Mutating a minibinder against a TonB C-terminal domain protein

The target is a TonB C-terminal domain-containing protein from Flavobacterium sp. YO12.

Target sequence: MMTTTTSPLRGFFKKTILLPLFTGLVYFLCTKTVAQEAKANNETAPKKGFYAAYYDKTTFKIKNDKGVVVTEKKYKELTPAEKKAVPNLLGGLSSFPTKDEIDAKIEKGGPDTIEIDLYDPKNQKVKKAEGTIYNTNELTEDPTYPGGIEAFYKFVGQNYKTPVTPVDVKLKGKVFITFVVGKDGVLTDFKLLRDVGYGTGDEAIRVLKLSQNWIPGKVNGEPVATMYSLPITIQSEK

Starting binder: MVIRLPSADKFPEYKEGLKRRAAEIVAAGDEDMLEAFIYYVQEQRENYREVGHPLAEELEEFLRELIPLFREFQRRRRRRRR

A model of the two together, with the target as the first chain:
Amino acid sequence: MMTTTTSPLRGFFKKTILLPLFTGLVYFLCTKTVAQEAKANNETAPKKGFYAAYYDKTTFKIKNDKGVVVTEKKYKELTPAEKKAVPNLLGGLSSFPTKDEIDAKIEKGGPDTIEIDLYDPKNQKVKKAEGTIYNTNELTEDPTYPGGIEAFYKFVGQNYKTPVTPVDVKLKGKVFITFVVGKDGVLTDFKLLRDVGYGTGDEAIRVLKLSQNWIPGKVNGEPVATMYSLPITIQSEK
Amino acid sequence: MVIRLPSADKFPEYKEGLKRRAAEIVAAGDEDMLEAFIYYVQEQRENYREVGHPLAEELEEFLRELIPLFREFQRRRRRRRR
Repeated sequence: MMTTTTSPLRGFFKKTILLPLFTGLVYFLCTKTVAQEAKANNETAPKKGFYAAYYDKTTFKIKNDKGVVVTEKKYKELTPAEKKAVPNLLGGLSSFPTKDEIDAKIEKGGPDTIEIDLYDPKNQKVKKAEGTIYNTNELTEDPTYPGGIEAFYKFVGQNYKTPVTPVDVKLKGKVFITFVVGKDGVLTDFKLLRDVGYGTGDEAIRVLKLSQNWIPGKVNGEPVATMYSLPITIQSEK
Repeated sequence: MVIRLPSADKFPEYKEGLKRRAAEIVAAGDEDMLEAFIYYVQEQRENYREVGHPLAEELEEFLRELIPLFREFQRRRRRRRR
């Protein structure tokens, strides 16, 4: 997105004319969440969700360090590390699917088997930022690419190599990635949230790893490590 | 590296920050950034779910309200382009 500078977005407080409708939603959310705060303090277990339903019939074959399948698990039995290694199979679903789309996806279900190999280099952990990672809603200033969003997208355009696809496939869409901007501006902990497929997300991460150090996010003037997210538009020349 | 785990007395401030961020993006009319923000919040919900933190449920509730507004924003923008 072209407008991820920290100053312009925060300066829009003066333009509050749209707030009657949205403020009503925000107020409504505030009153509900105060009531749910007391309830949520006792919640310790994961809740069943879309992935448990989608993978209900899937058997996960867990490989050891020699590549040999040593156990079979159902989705609810996977460790957090194993869940992170599950391939992202949500391609072809809209960005914010309706209940009907979700129900249709669950009805079809996932593959019969999936192999999990934590020793595969693709599943190796990304370099982790030091210290505590702040959420974007906790910042007074967002992280910024030097020169702003225009300079960032120019850098991406100069370095992004659109993946090769079958002749009848045209790539068009947005890749959404989270990463950590460290106190030193170094990007780490990359994760694909939405992929267009055909390696477009992995290429976007490769390009992000080439970026110069970012200007870190801040809380009251102090640099902090921040989890951040940006869209990157993909369109093939075909 | 550890994502911040706000104590319960910080939940109101945390949630107010979410609402303020969403309001700023909506006021700017920035559909792509609103979509990115929603994906970001979904990811934070999963991060808090993994460690059993109560904010996961608060984020779920926030998303139940925000996603329909995003869809309406998209529909209104498509109609205006005609």

Every structure and effect here is predicted, and none comes from a binding measurement.

Q: The starting binder is the first baseline. Its D32 forms a salt bridge with target K174, while A28 and E58 make no steady contact. How is binding affected by A28->L + D32->E + E58->K?

A: Very negatively, the prediction says, and no reliable pose emerges. Glutamate keeps the charge but may be too long for the bridge, though either other mutation could be responsible.

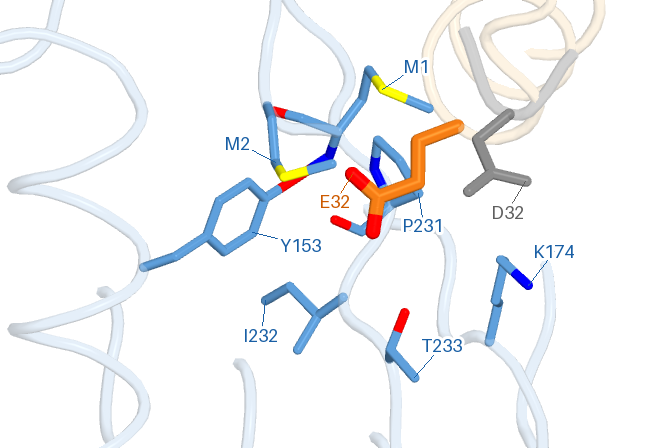
D32->E on the baseline pose near target K174 and P231, with the old side chain gray, the new one orange and target residues blue. Here and below, any dashes link polar atoms that lie close in one sampled model; the description keeps to bonds found in a majority of the models.

Q: Binder Y14 rests against target N135, N137 and E138. Does Y14->W do anything to binding at all?

A: Yes, it is predicted to weaken it greatly. The binder has no convincing placement, perhaps because the double ring is too bulky here.

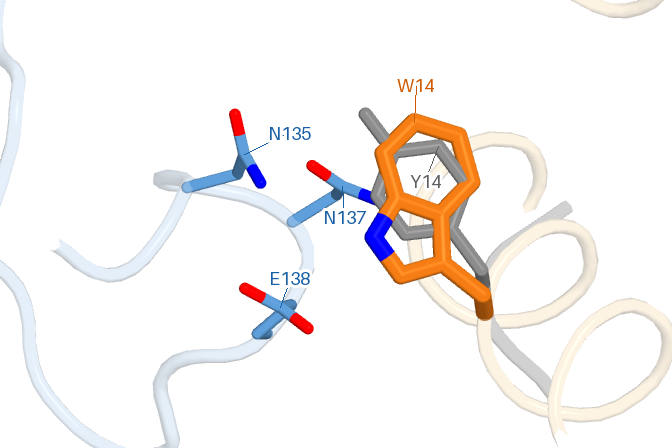
Y14->W on the baseline pose, beside target N135, N137 and E138.

Q: Binder Y14 also hydrogen-bonds to target N137 through its backbone, and V26 has no steady contact. Can you tell me whether binding gets worse or better with Y14->F + V26->M?

A: Better, most likely, by the prediction. The pose shifts, F14 keeps tyrosine's contacts and M26 makes none. The hydroxyl seems dispensable, but the contacts don't explain the gain. Both mutations enter the baseline.

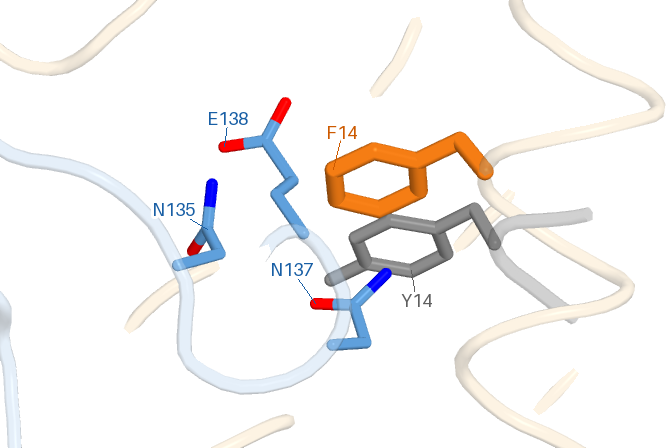
Y14->F beside target N135, N137 and E138.

Q: In the binder's second helix, E35 touches target F176, and Y39 touches target F176 and R194. Binder Y40 hydrogen-bonds to target N135 and T136 and lies against M227 and S229. How is binding affected by E35->A + Y39->H + Y40->Q?

A: It is predicted to suffer badly, with no dependable pose. Replacing two tyrosines probably removes much of the packing surface, although no single mutation can be blamed.

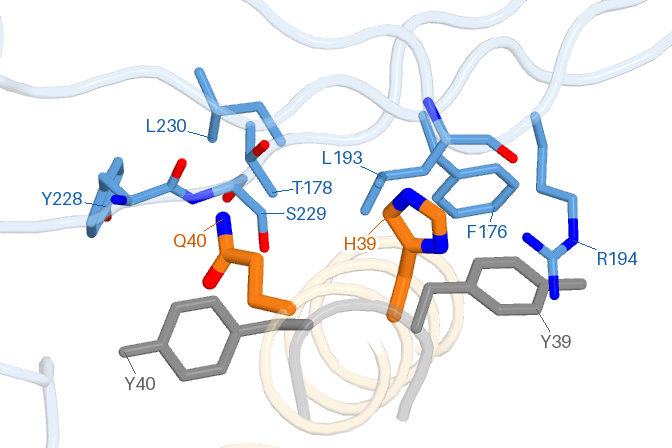
Y39->H and Y40->Q on the baseline pose, near target F176, R194 and S229.

Q: Binder F37 only grazes target T136. Does F37->E change binding at all?

A: Yes, it is predicted to strengthen it. E37 also just brushes T136, but the pose shifts. Binder Y40 trades its hydrogen bond to target N135 for one to the M227 backbone and gains contact with Y228. Binder R21 moves its hydrogen bond from the backbone of target T136 to the side chain. The benefit may therefore be indirect. E37 joins the baseline.

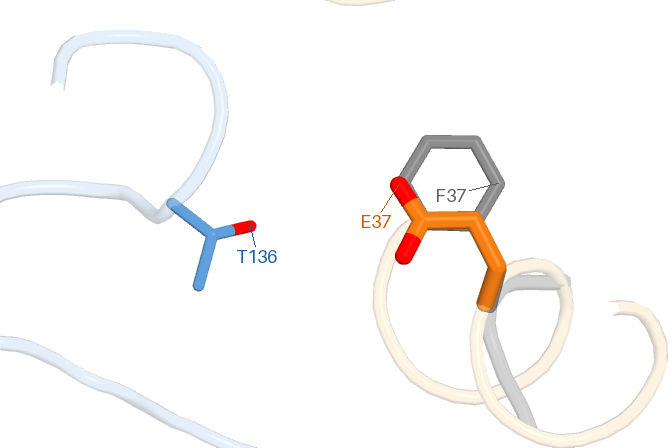
F37->E near target T136, with the old binder laid onto the new pose.

Q: Binder Y48 hydrogen-bonds to target N135, while E24 has no steady partner. Does binding get worse or better with E24->L + Y48->L?

A: Much worse, in the model. L24 reaches target I17, and binder I3 and R4 gain contacts, but L48 cannot make tyrosine's hydrogen bond. In the shifted pose, binder Y40 also loses target T136 and its bond to M227. These losses plausibly outweigh the gains.

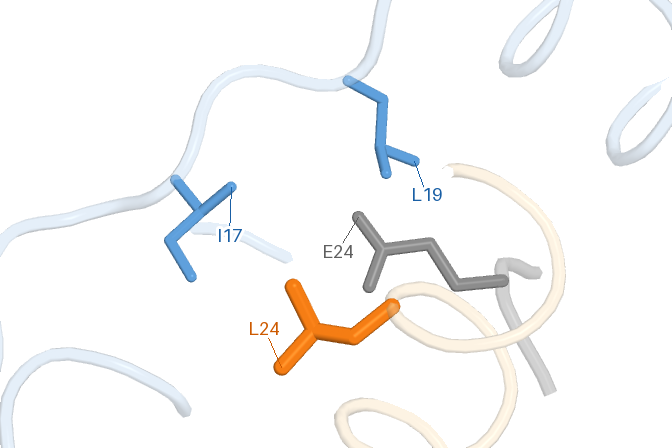
E24->L near target I17 and L19.

Q: Binder V2 pairs backbones with target I133, F14 lies on target N135, N137 and E138, and D30 has no steady contact. How is binding affected by V2->F + F14->L + D30->G?

A: The predicted effect is strongly negative, and the pose becomes uncertain. Leucine may fit poorly where a flat ring sat, but the two loop mutations could matter too.

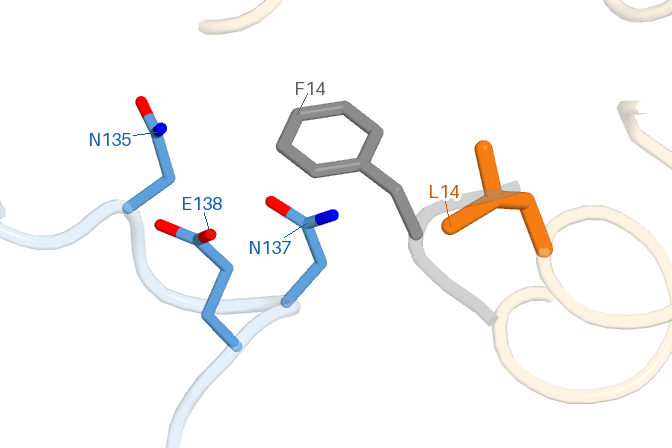
F14->L on the baseline pose, beside target N135, N137 and E138.

Q: Binder L69, in the third helix, sits against target C30 and T31, while D30 lacks a steady partner. Does D30->E + L69->F do anything to binding?

A: Yes, it is expected to weaken it. Neither new residue holds a contact. As the pose shifts, binder E35 gains a salt bridge to target K174, and Y40 loses target Y228. Phenylalanine may fit the target helix less well than leucine, though its effect isn't isolated.

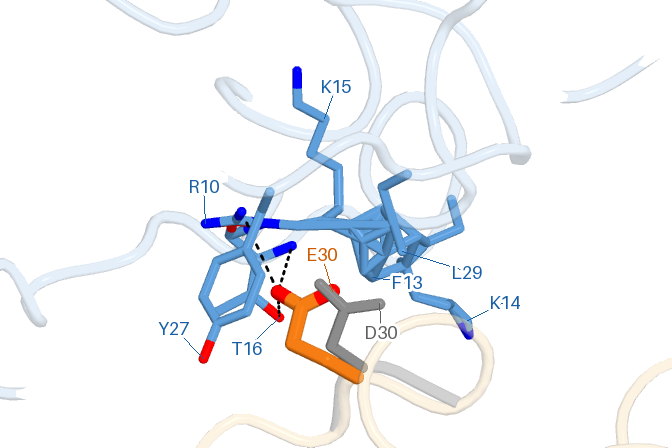
D30->E near target K14, K15 and Y27, with the old binder laid onto the new pose.

Q: Binder R75, in the third helix, has no lasting target contact. Is binding worse or better with R75->N?

A: Most likely neither, as modelled. The pose shifts, but N75 finds no partner either, suggesting that this charge contributes little. The baseline keeps R75.

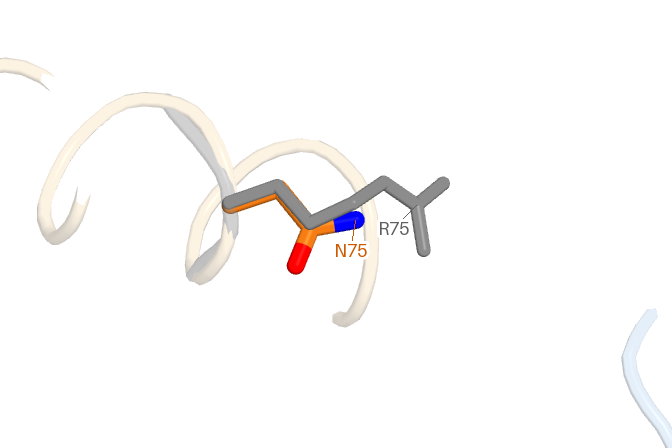
R75->N, with the old binder laid onto the new pose and no target residue close enough to draw.

Q: Binder R21 hydrogen-bonds to target T136, touches N137 and forms a salt bridge with D142. How is binding affected by R21->L?

A: Very negatively, by prediction, with no trustworthy pose. Leucine offers neither charge nor side-chain hydrogen bonds, so it probably removes a polar anchor.

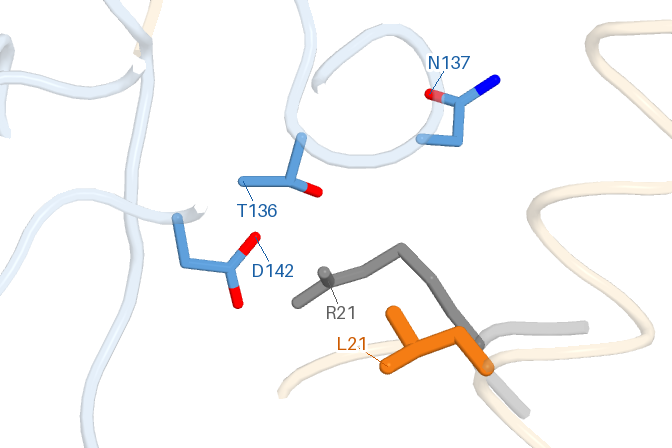
R21->L on the baseline pose, near target T136, N137 and D142.

Q: Binder A36 nestles against target F176 and P231. Does A36->W affect binding at all?

A: Yes, predicted binding weakens sharply, and the binder finds no clear placement. Tryptophan suits a hydrophobic patch chemically, but probably cannot fit where a methyl group already makes contact.

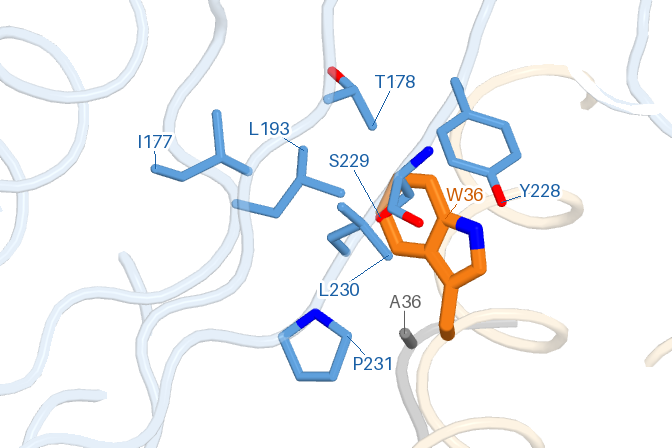
A36->W on the baseline pose, near target T178, S229 and P231.

Q: Binder F14 still lies on target N135, N137 and E138, and D30 has no steady contact. Can you tell me whether F14->L + D30->E makes binding worse or better?

A: Far worse, the prediction suggests, with no reliable pose. D30->E appeared earlier in a variant that kept a pose, whereas both variants with L14 lose theirs. That points to the missing ring, without proving it.

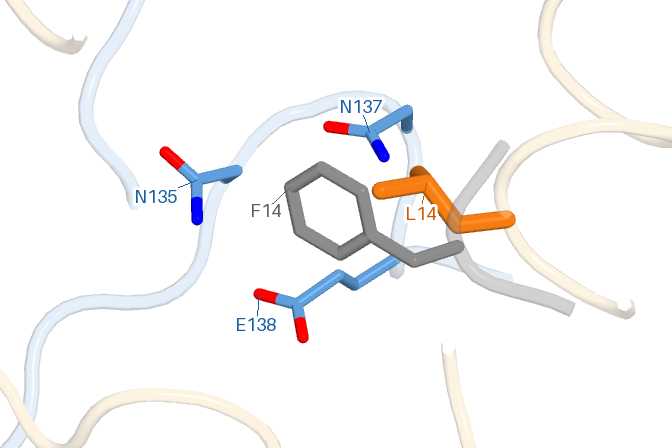
F14->L on the baseline pose, next to target N135, N137 and E138.

Q: Binder I38, in the second helix, has no steady target contact in this baseline. How is binding affected by I38->V?

A: It isn't, really, in the prediction. The pose shifts and V38 makes no contact either, so one carbon fewer seems to matter little. I38 stays.

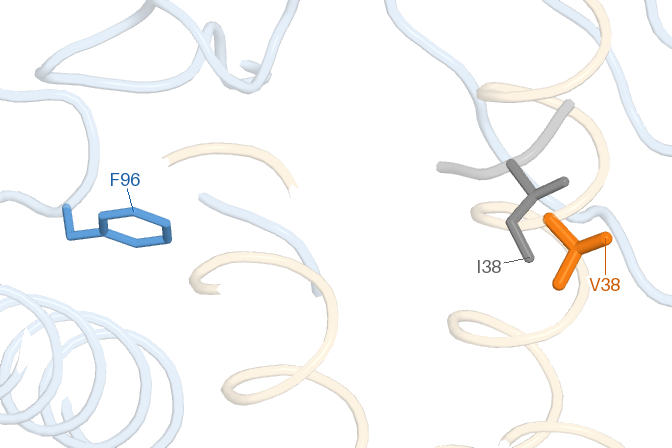
I38->V near target F96.

Q: Binder E24, in the first helix, has no regular target partner. Does E24->D do anything to binding?

A: Not really, it is predicted to be neutral. D24 keeps the charge and stays unpaired. The shifted pose brings binder E35 to target K174 and binder E72 to target C30, apparently without net benefit. E24 stays.

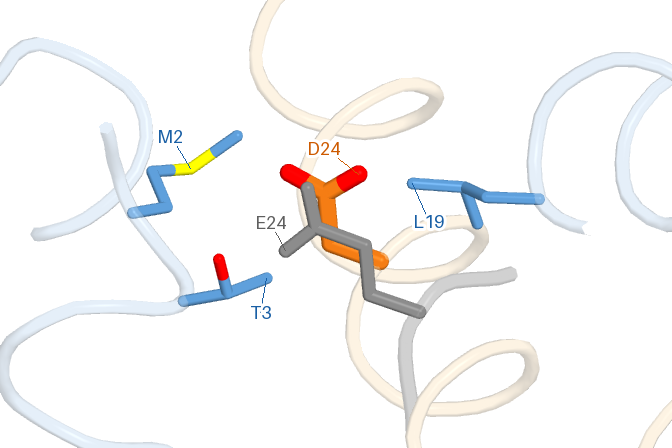
E24->D near target M2, T3 and L19.

Q: At the binder's N-terminus, M1 leans on target I133, V2 pairs backbones with it, and I3 just skims it. Is binding worse or better with M1->G + V2->G + I3->Y?

A: Better, most likely, as computed. G1 gains a backbone hydrogen bond to target A129, G2 keeps the pairing, and Y3 lies against target I133 and M227. The pose shifts: binder Y39 gains a hydrogen bond to target R194, Y40 swaps packing on target S229 for N135, and F14 leaves N135. Flexible glycines may help the backbone settle while tyrosine adds surface, but their shares can't be separated. All three are carried forward.

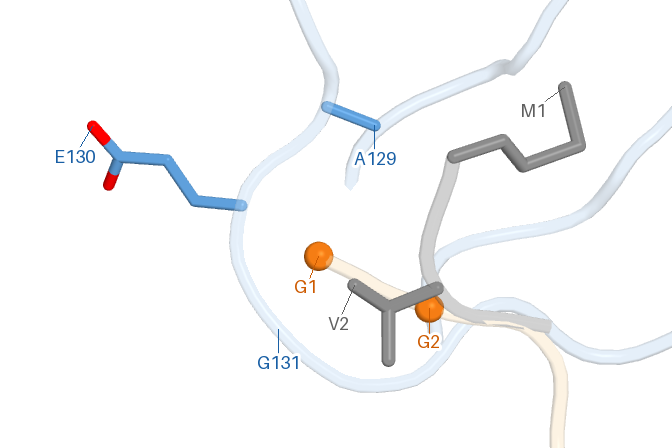
M1->G and V2->G near target A129, E130 and G131, with the old binder laid onto the new pose.

The best design carries M1->G + V2->G + I3->Y + Y14->F + V26->M + F37->E. It is predicted to bind far better than the starting binder, with a confidently modelled interface.

Final binder: GGYRLPSADKFPEFKEGLKRRAAEIMAAGDEDMLEAEIYYVQEQRENYREVGHPLAEELEEFLRELIPLFREFQRRRRRRRR

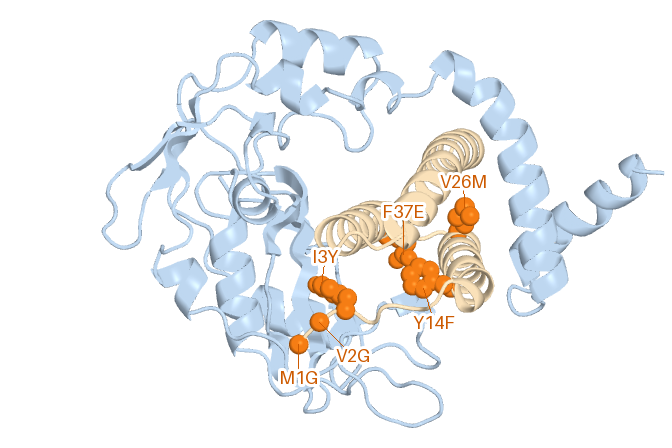
The whole final complex, with the target pale blue, the binder pale orange and side chains that differ from the start as orange spheres.

The predictions favor a binder that grips the target's loop from A129 to D142. That means backbone pairing with target I133, a single aromatic ring at binder position 14 against target N137 and E138, and arginine at 21 for target T136 and D142. Glycines at 1 and 2 with tyrosine at 3 do well as a set.

On the neighboring strands, the predictions favor a small residue at binder position 36 against target F176 and P231, and glutamate over phenylalanine at 37. With evidence only from combined mutations, they also favor keeping binder D32 for target K174, tyrosines at 39, 40 and 48 for packing and hydrogen bonds, and L69 against the target helix around C30.

The changes to avoid are tryptophan at 14 or 36, leucine at 21 and probably leucine at 14. Modest substitutions at binder positions 24, 38 and 75 are predicted to matter little.